# Designing an antibody Fv against an MscS channel domain

The target is a mechanosensitive ion channel MscS C-terminal domain-containing protein from the Bacteroidota/Chlorobiota group, possibly just one domain of it: MLPEQRIRVELEIGVAYGIDLERATALLMEIIQKSDRVVPEPTPEVNVASLGDNAVVLQVLVWIDAPRGKRAVRDVIYRRALTRFAKADIEIPFPQRVVQMTDGTQSREE

The starting binder is an antibody Fv: VH: EVQLQQSGAELVRPGASVKLSCTASGFTSTLEIAHWVKQRPEQGLEWIGRIYLNLGFTRYAPKFQDKATITADTSSNTAYLQLSSLTSEDTAVYYCTRIDILRRRYERYWGQGTTLTVSS VL: DIQMTQTTSSLSASLGDRVTISCRASQDIFKQLNWYQQKPDGTVKLLIYYTDKLESGVPSRFSGSGSGTDYSLTISNLEQEDIATYFCQQVLNQPWTFGGGTKVEIK

Computed backbone of the complex, before any changes:
């Protein structure tokens, strides 16, 4: 049962094939548990959402009390995930779109 | 050195409940995952569920959602499996398997197994 | 649920033989597959994680391979201590599922 006036926040994070999904999931749950803005009920979830060409996509579902906090919560979880995954040697591949479009493609800047 | 010690063999009557334990020593991490696995003679291994010990989050295989309850006591570094409304179908060896996810190397440990016999 | 199949339930081999044990998943599991050894006394150990990575302390005669739905465990030089039942396990999705096991015996 979802609490009244609580907002579900969904985000996705990709991890490389060949990593320990059990570890990746557990690290995300730890980050979520330590996040001040995330409410304890409903219980947060981390699931394998899809299997992309270059990444396993993990879906993170958390709940917050304040609608204006969605972007901030996503940003904090992403940044902490990058740090914690790096320390655990969990590779986060570049999204295919970002790799092809980061830095101004030749069609944009040349 | 990591060691997992499971509780001893159990002989119980149908309809009773039982609580099995799995105590770890030698882990140094604050984040551990304990899983429970059932093995019946001439049948394979079945995953029951798991718990993040310090976080308390559980997940169960659908067939065990109404049978099993997994808990933990972080002060004793012990995970528990409680089985309710026992029947002969619950006669099996139960393994705990644990991992310290903050170790640099992937190292998964298994307990010695606990034999549960449900007999009238 | 992802079904894991080991079609060979038992095999007999001579000491020194190369033994290959097969495991098939009902769908692509992207190399998210572990191999376990269960000795006759019930002791279970992880041998191989993520298809081809050898667990610490496991002899190098054990190796794993595969991709997609088809995976295998190879023992390059069978020794007496390798008498055991070998299980594959997918670790892509929970509930985790195991193959039915392959018992290796000395001929």
């Amino acid at each position: 049962m979802l609490p009244e006036q609580r907002i579900r926040v969904e985000l996705e994070i990709g991890v490389a094939y060949g990593i320990d999904l059990e570890r990746a999931t557990a690290l995300l749950m730890e980050i979520i548990q330590k996040s001040d803005r995330v409410v304890p009920e409903p219980t947060p979830e981390v699931n394998v959402a899809s299997l992309g060409d270059n990444a396993v996509v993990l879906q993170v579902l958390v709940w917050i009390d304040a609608p204006r906090g969605k972007r901030a919560v996503r940003d904090v979880i992403y940044r902490r995930a990058l740090t914690r995954f790096a320390k655990a040697d969990i590779e986060i591949p570049f999204p295919q779109r970002v790799v092809q479009m980061t830095d101004g493609t030749q069609s944009r800047e040349e | 050195e990591v060691q997992l010690q499971q509780s001893g063999a159990e002989l119980v009557r149908p309809g009773a409940s039982v609580k099995l334990s799995c105590t770890a020593s030698g882990f140094t991490s604050t984040l551990e995952i304990a899983h429970w696995v059932k093995q019946r003679p001439e049948q394979g291994l079945e995953w029951i569920g798991r718990i993040y010990l310090n976080l308390g989050f559980t997940r169960y295989a659908p067939k065990f959602q109404d049978k099993a309850t997994i808990t933990a006591d972080t002060s004793s570094n012990t995970a528990y499996l409680q089985l309710s409304s026992l029947t002969s179908e619950d006669t099996a060896v139960y393994y705990c398997t644990r991992i310290d996810i903050l170790r640099r190397r992937y190292e998964r440990y298994w307990g010695q197994g606990t034999t549960l016999t449900v007999s009238s | 649920d992802i079904q894991m199949t080991q079609t060979t339930s038992s095999l007999s081999a001579s000491l020194g033989d190369r033994v290959t044990i097969s495991c098939r998943a009902s769908q692509d599991i992207f190399k998210q597959l572990n191999w376990y050894q269960q000795k006759p006394d019930g002791t279970v150990k992880l041998l191989i994680y993520y298809t081809d990575k050898l667990e610490s302390g496991v002899p190098s005669r054990f190796s794993g391979s595969g991709s997609g739905t088809d995976y295998s465990l190879t023992i390059s030089n069978l020794e007496q201590e390798d008498i055991a039942t070998y299980f594959c396990q997918q670790v892509l999705n929970q509930p985790w599922t195991f193959g039915g096991g392959t018992k290796v015996e000395i001929k």

Binder residues carry H: for the heavy chain or L: for the light chain, and target residues have no prefix. Numbering runs sequentially along each chain rather than following an antibody scheme. All structures and binding effects here are computed, and none has been measured.

The site centres on a target helix running through L21, E22, R23, A26, M29, E30 and Q33. Beside it lie the Y17 to D20 loop, a loop bearing T43 and P44, and strand residues including N47, V48 and L51. The heavy chain covers most of the helix, while the light chain meets the area around Y17, L21 and L51. Each variant is built on the current lead and compared with it, beginning with the starting design.

## The central helix

Q: What happens with H:Y52G + H:Y106H, in CDR-H2 and CDR-H3?

A: The variant ranks lower and is set aside. In the current lead, H:Y52 rests against A26 and M29, and H:Y106 against D20. Glycine removes one ring and histidine shrinks the other, which may weaken packing. The variant has no reliable modelled placement, and the two effects cannot be separated.

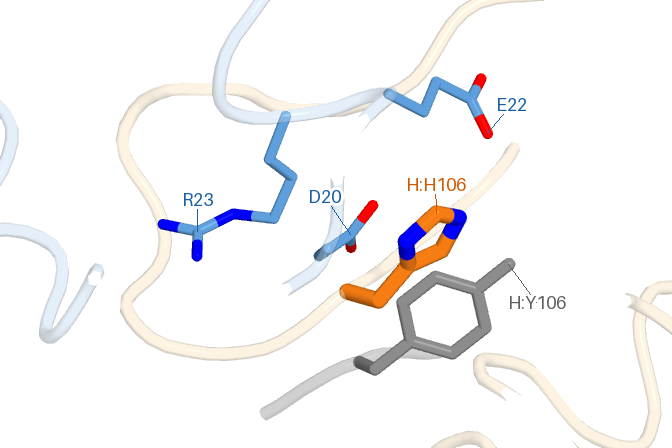
H:Y106H near target D20, E22 and R23, with the old side chain in gray, the new one in orange and target residues in blue. The close-ups each come from a single predicted structure, whose polar contacts are dashed; the discussion ignores those that don't recur across predictions.

Q: How does H:R103Y, in CDR-H3, fare?

A: It is a predicted loss. H:R103 hydrogen-bonds to R23 through backbone, a bond that tyrosine could in principle keep. The ring might disturb the loop, but with the variant's position on the target uncertain, the contacts offer no explanation.

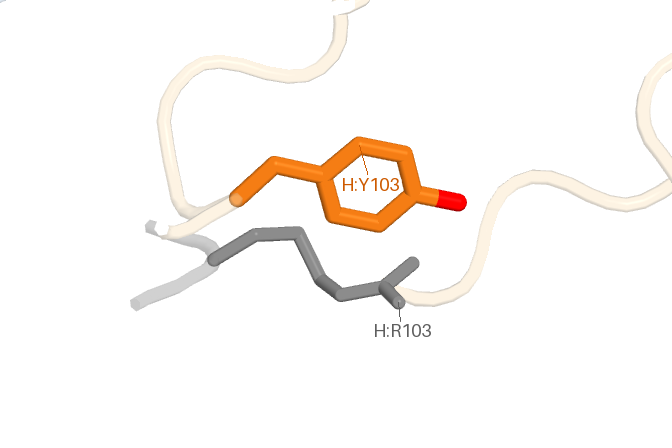
H:R103Y, with no target residue close enough to be drawn.

Q: What about H:I101F + L:N93R, one edit in each CDR3?

A: The pair is predicted to be damaging. H:I101 fits against R23, A26 and L27 and makes a backbone hydrogen bond to R23, whereas L:N93 only grazes V48. Both replacements are larger, so either might crowd the interface. No dependable arrangement emerges to test that idea.

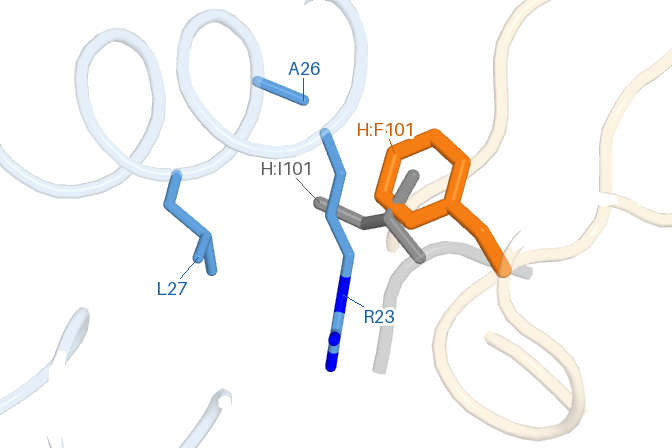
H:I101F beside target R23, A26 and L27.

Q: Where does H:Y52T + L:W96F rank?

A: Far lower than the current lead. H:Y52 covers A26 and M29, and L:W96, in CDR-L3, lies against E22. Both edits reduce side chains that touch the helix, plausibly leaving it poorly enclosed. The complex cannot be modelled with confidence, and neither edit can be singled out.

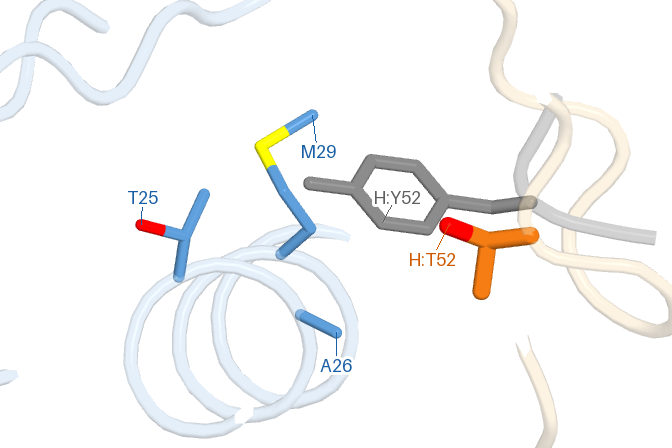
H:Y52T with target T25, A26 and M29.

## The polar contacts around I19 and E22

Q: What does L:Q32L do in CDR-L1?

A: This variant ranks lower. L:Q32 lies against L21 and hydrogen-bonds to the backbone of I19. Leucine could supply nonpolar contact, but its side chain cannot make that bond. An unpartnered backbone group is a possible cost, although the variant's placement is too uncertain to show it.

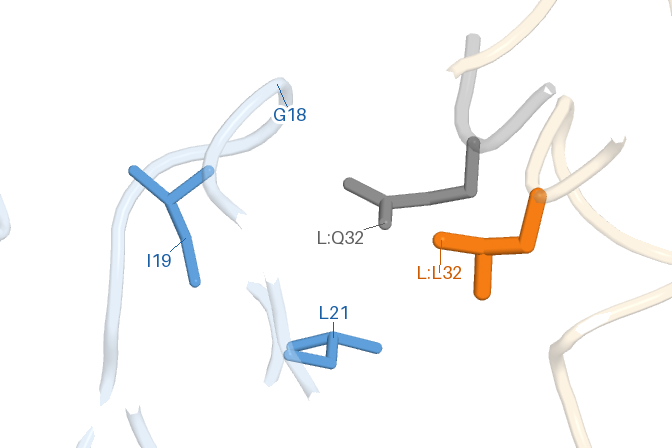
L:Q32L next to target G18, I19 and L21.

Q: And the charge reversal H:R108E, in CDR-H3?

A: It is predicted to be damaging. H:R108 forms a salt bridge with E22, which also accepts a hydrogen bond from H:H35. Glutamate would replace attraction with repulsion between two acids. That is the likely cause, inferred from the current lead because the variant yields no trustworthy complex.

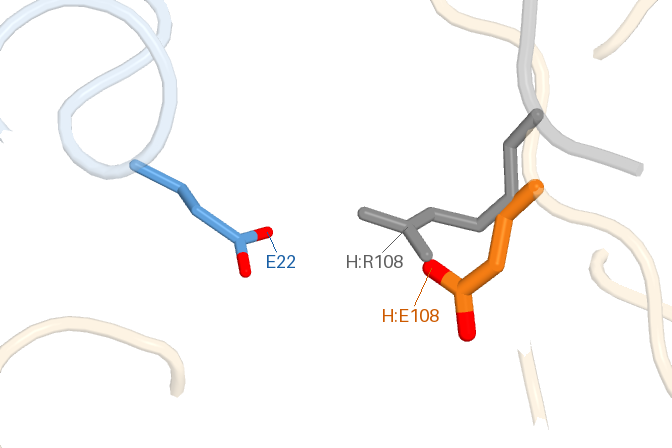
H:R108E and target E22.

## The edges of the helix

Q: How does H:L31V, in CDR-H1, compare?

A: The result is a predicted loss. H:L31 leans on E30, whose side chain offers nonpolar carbons beneath its charged tip. Valine is shorter and branches nearer the backbone, so it may not reach as well. How this variant would sit is unresolved.

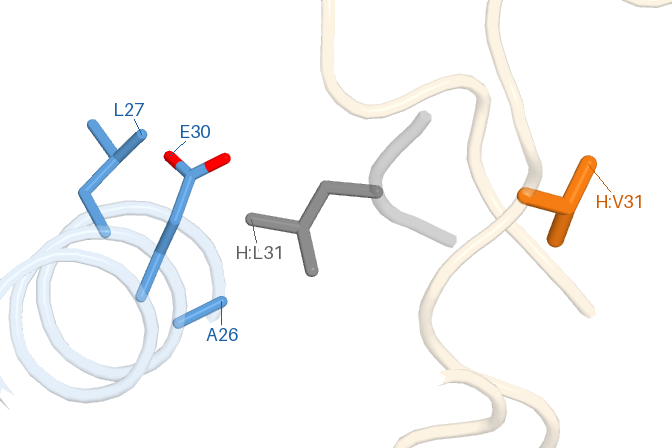
H:L31V laid onto the earlier design's pose, with target A26, L27 and E30.

Q: What follows from H:R103V?

A: It is predicted to be tolerated, ranking about level, and the current lead stays. Valine keeps the backbone hydrogen bond to R23. Arginine's length and charge therefore seem dispensable here, and the earlier tyrosine result may reflect something particular to a bulky ring.

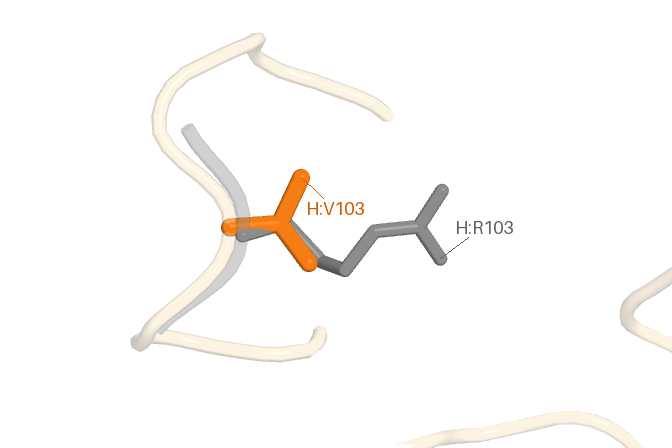
H:R103V, shown without target residues because none is near enough.

Q: What is the effect of H:F57Y + L:V91S, in CDR-H2 and CDR-L3?

A: The ranking is essentially unchanged, so neither edit is kept. Tyrosine retains phenylalanine's contacts with M29, T43 and P44, and serine brushes L21 as valine did. E22 gains packing from H:H35 and H:I99 and a hydrogen bond from H:Y106, while L:Q32 loses its bond to I19. These shifts may offset one another.

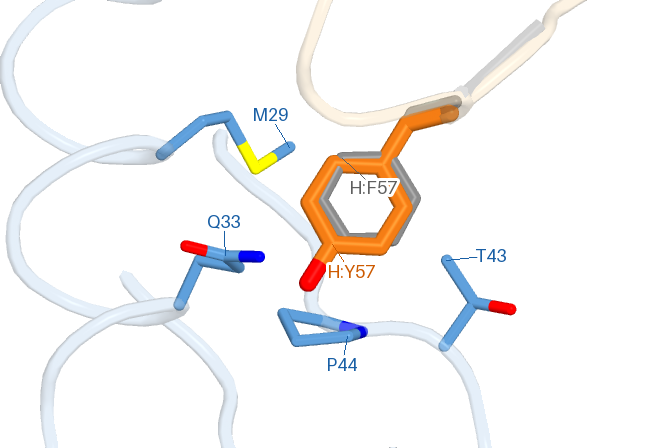
H:F57Y among target M29, Q33, T43 and P44.

Q: How does H:L55P + L:L92R turn out?

A: It brings a large predicted loss. H:L55, in CDR-H2, contacts M29 and Q33, and L:L92, in CDR-L3, contacts L51. Proline shortens the side chain and constrains the loop, while arginine brings charge to a nonpolar patch. Either could be responsible, and no convincing bound model is available.

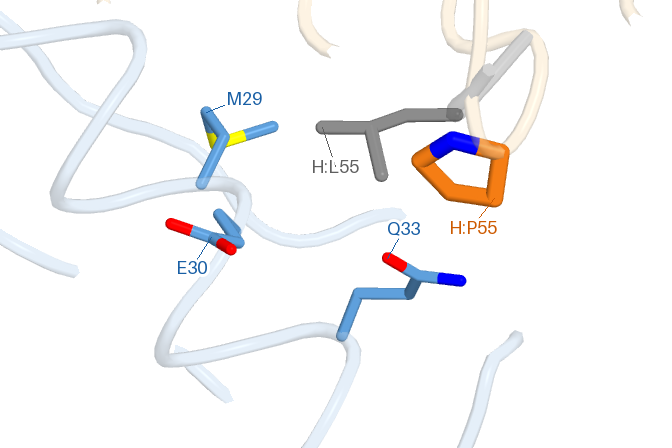
H:L55P facing target M29, E30 and Q33.

## The strand and the flanking loops

Q: What comes of L:F30N, in CDR-L1?

A: The variant ranks far higher and becomes the current lead. Asparagine touches Y17 and L51, just as phenylalanine did, but its neighbours rearrange. L:D28 now meets L51, L:L92 shifts from L51 to V48, and L:N93 hydrogen-bonds to the V48 backbone. The smaller residue may let the light chain settle against the strand, whose backbone offers a partner for a polar side chain.

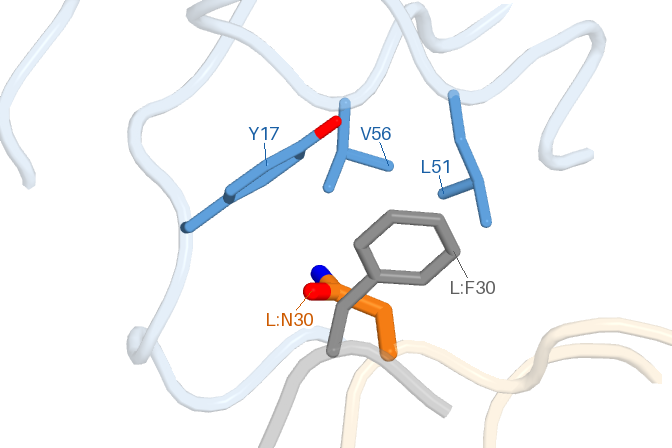
L:F30N with target Y17, L51 and V56.

Q: What does H:F57Y + H:Y106R do?

A: The pair is a predicted gain, and both edits join L:F30N in the current lead. H:Y57 keeps the ring's contacts with M29, Q33 and P44 and adds T43. Where H:Y106 simply rested on D20, H:R106 forms a salt bridge with it. It also lies against R23, despite their like charges. The salt bridge is an appealing explanation, but neither edit is tested alone, so the credit belongs to the pair.

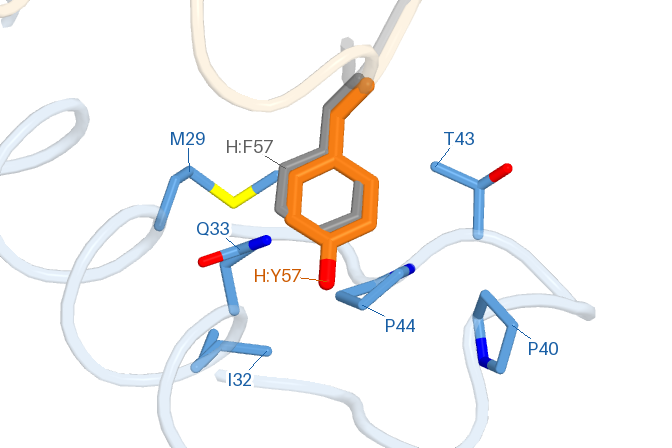
H:F57Y surrounded by target M29, I32, Q33, P40, T43 and P44.

Q: How does L:L92S fare?

A: It is predicted to be severely damaging. In the current lead, L:L92 spans both V48 and L51, whereas serine only skims L21 and V48. The adjacent L:N93 also loses its packing and backbone hydrogen bond at V48. Leucine's nonpolar bulk probably holds this loop against the strand, a reading consistent with the earlier variant containing L:L92R.

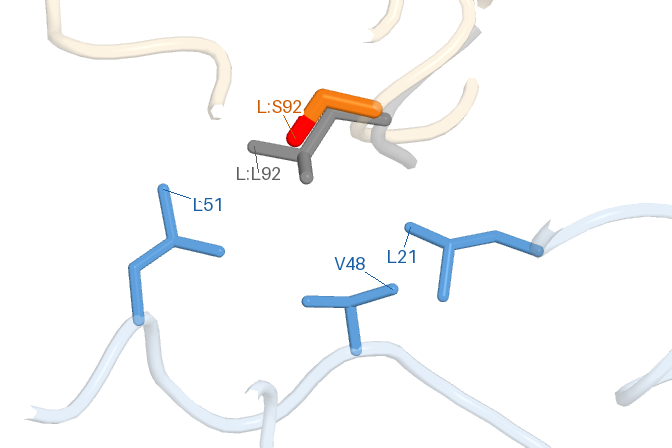
L:L92S near target L21, V48 and L51.

## CDR-H2 and CDR-H3 along the helix

Q: What happens with H:L55I + H:R104T?

A: The combination is predicted to be neutral and is not adopted. Isoleucine preserves leucine's contacts with M29, E30 and Q33, as suits a residue of similar size and character. H:R104 has no consistent partner, and threonine makes only glancing contact with R23, A88 and D89. Elsewhere, H:Y57 picks up I32 and H:I101 lets go of E22.

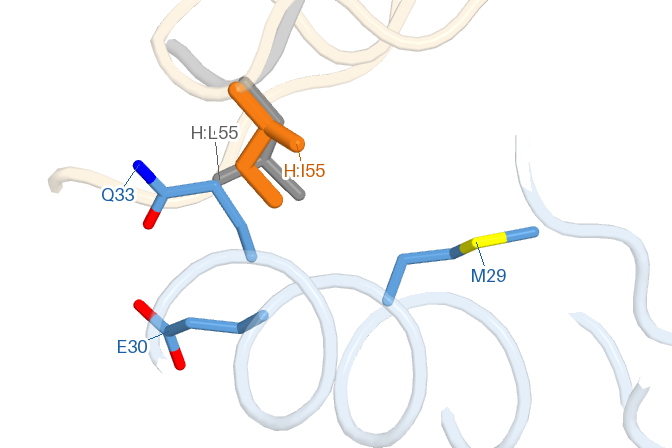
H:L55I against target M29, E30 and Q33.

Q: Where does H:I101L + L:Q94N rank?

A: Lower than the current lead. Leucine keeps isoleucine's contacts with E22 and R23 but misses A26. Position L:94, in CDR-L3, has no lasting target contact with either residue. However, L:Q32 loses its bond to I19, and L:N93 loses both its bond and its packing at V48. A loosened light chain may explain the drop, though which edit causes it is unclear.

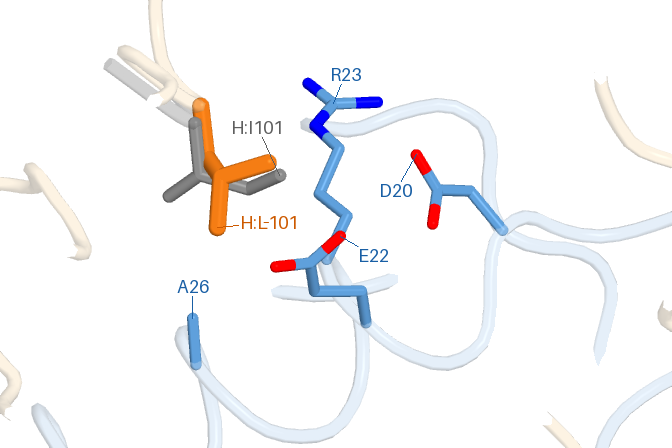
H:I101L with target D20, E22, R23 and A26.

Q: And H:I101L + H:R103K?

A: This variant ranks about the same, leaving the current lead in place. Leucine again touches E22 and R23 without A26, and this time makes a backbone hydrogen bond to R23. Neither arginine nor lysine at H:103 engages the target steadily, and H:L31 slips off E30. Leucine at H:101 can thus be accommodated, which casts suspicion on L:Q94N in the previous variant without proving it responsible.

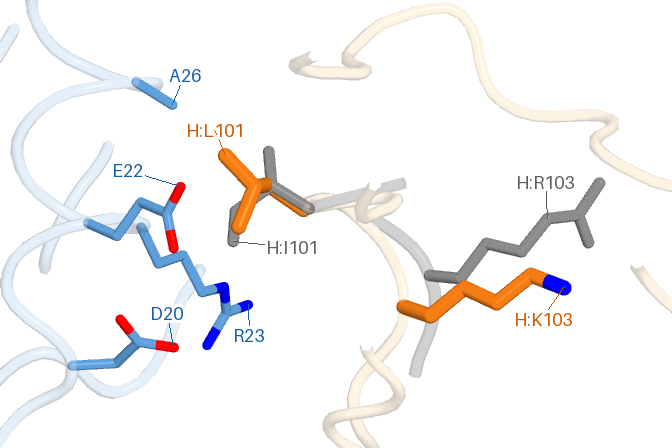
H:I101L + H:R103K near target D20, E22, R23 and A26.

Q: What is the effect of H:Y52F?

A: It is a predicted loss. Phenylalanine still covers A26 and M29, and the only contact lost is between H:L31 and E30. That contact also disappears in the preceding, level-ranking variant, so the contacts do not explain the result. Tyrosine's hydroxyl may matter, although it has no identified hydrogen bond to the target.

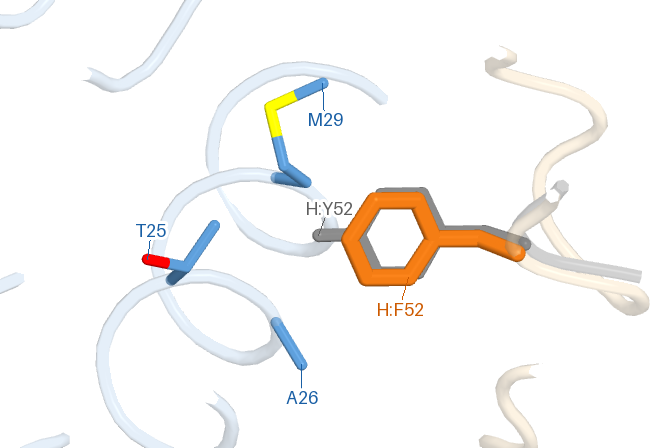
H:Y52F beside target T25, A26 and M29.

Q: What does H:R104T do on its own?

A: It is predicted to be tolerated, with no real change in rank, and is not kept. Neither side chain holds a stable contact with the target, which probably explains the indifference. H:L31 again loses E30 without an evident penalty.

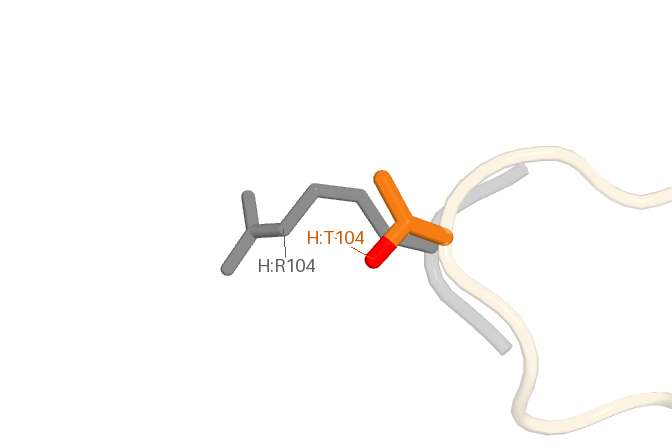
H:R104T, with no target residue within drawing distance.

## The whole interface

The best design carries L:F30N + H:F57Y + H:Y106R. It ranks far higher than the starting design, and its interface is modelled with confidence.

Its sequence is: VH: EVQLQQSGAELVRPGASVKLSCTASGFTSTLEIAHWVKQRPEQGLEWIGRIYLNLGYTRYAPKFQDKATITADTSSNTAYLQLSSLTSEDTAVYYCTRIDILRRRRERYWGQGTTLTVSS VL: DIQMTQTTSSLSASLGDRVTISCRASQDINKQLNWYQQKPDGTVKLLIYYTDKLESGVPSRFSGSGSGTDYSLTISNLEQEDIATYFCQQVLNQPWTFGGGTKVEIK

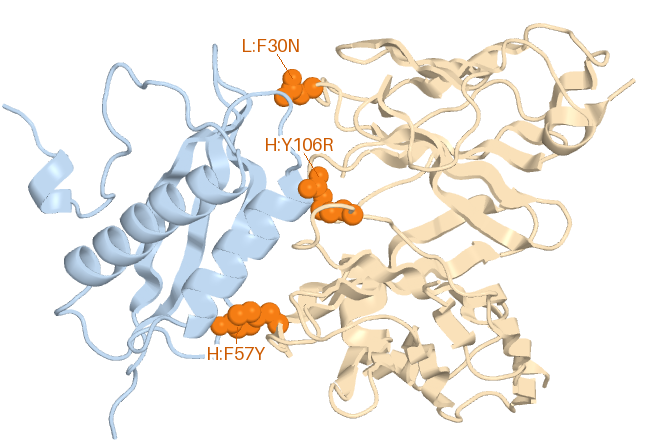
The whole final complex, with the target in pale blue, the binder in pale orange and side chains that differ from the start as orange spheres.

What does this target want from a binder? Along the helix, the predictions favor tyrosine at H:52 over A26 and M29, leucine at H:31, and leucine or isoleucine at H:55 and H:101. They favor a positive charge at H:108 facing E22, which H:H35 and L:W96 also surround. Tyrosine at H:57 and arginine at H:106, opposite D20, are favored as a pair.

On the light-chain side, the predictions favor asparagine over phenylalanine at L:30, nonpolar leucine at L:92 against V48 and L51, and glutamine at L:32, within reach of the I19 backbone. In the best design, L:N93 and L:Y50 also hydrogen-bond to the target backbone, at V48 and G18 respectively. Positions H:103 and H:104 appear more permissive.

The predictions argue against an acid opposite E22, serine at L:92, leucine at L:32, valine at H:31, tyrosine at H:103 and even the conservative change to phenylalanine at H:52.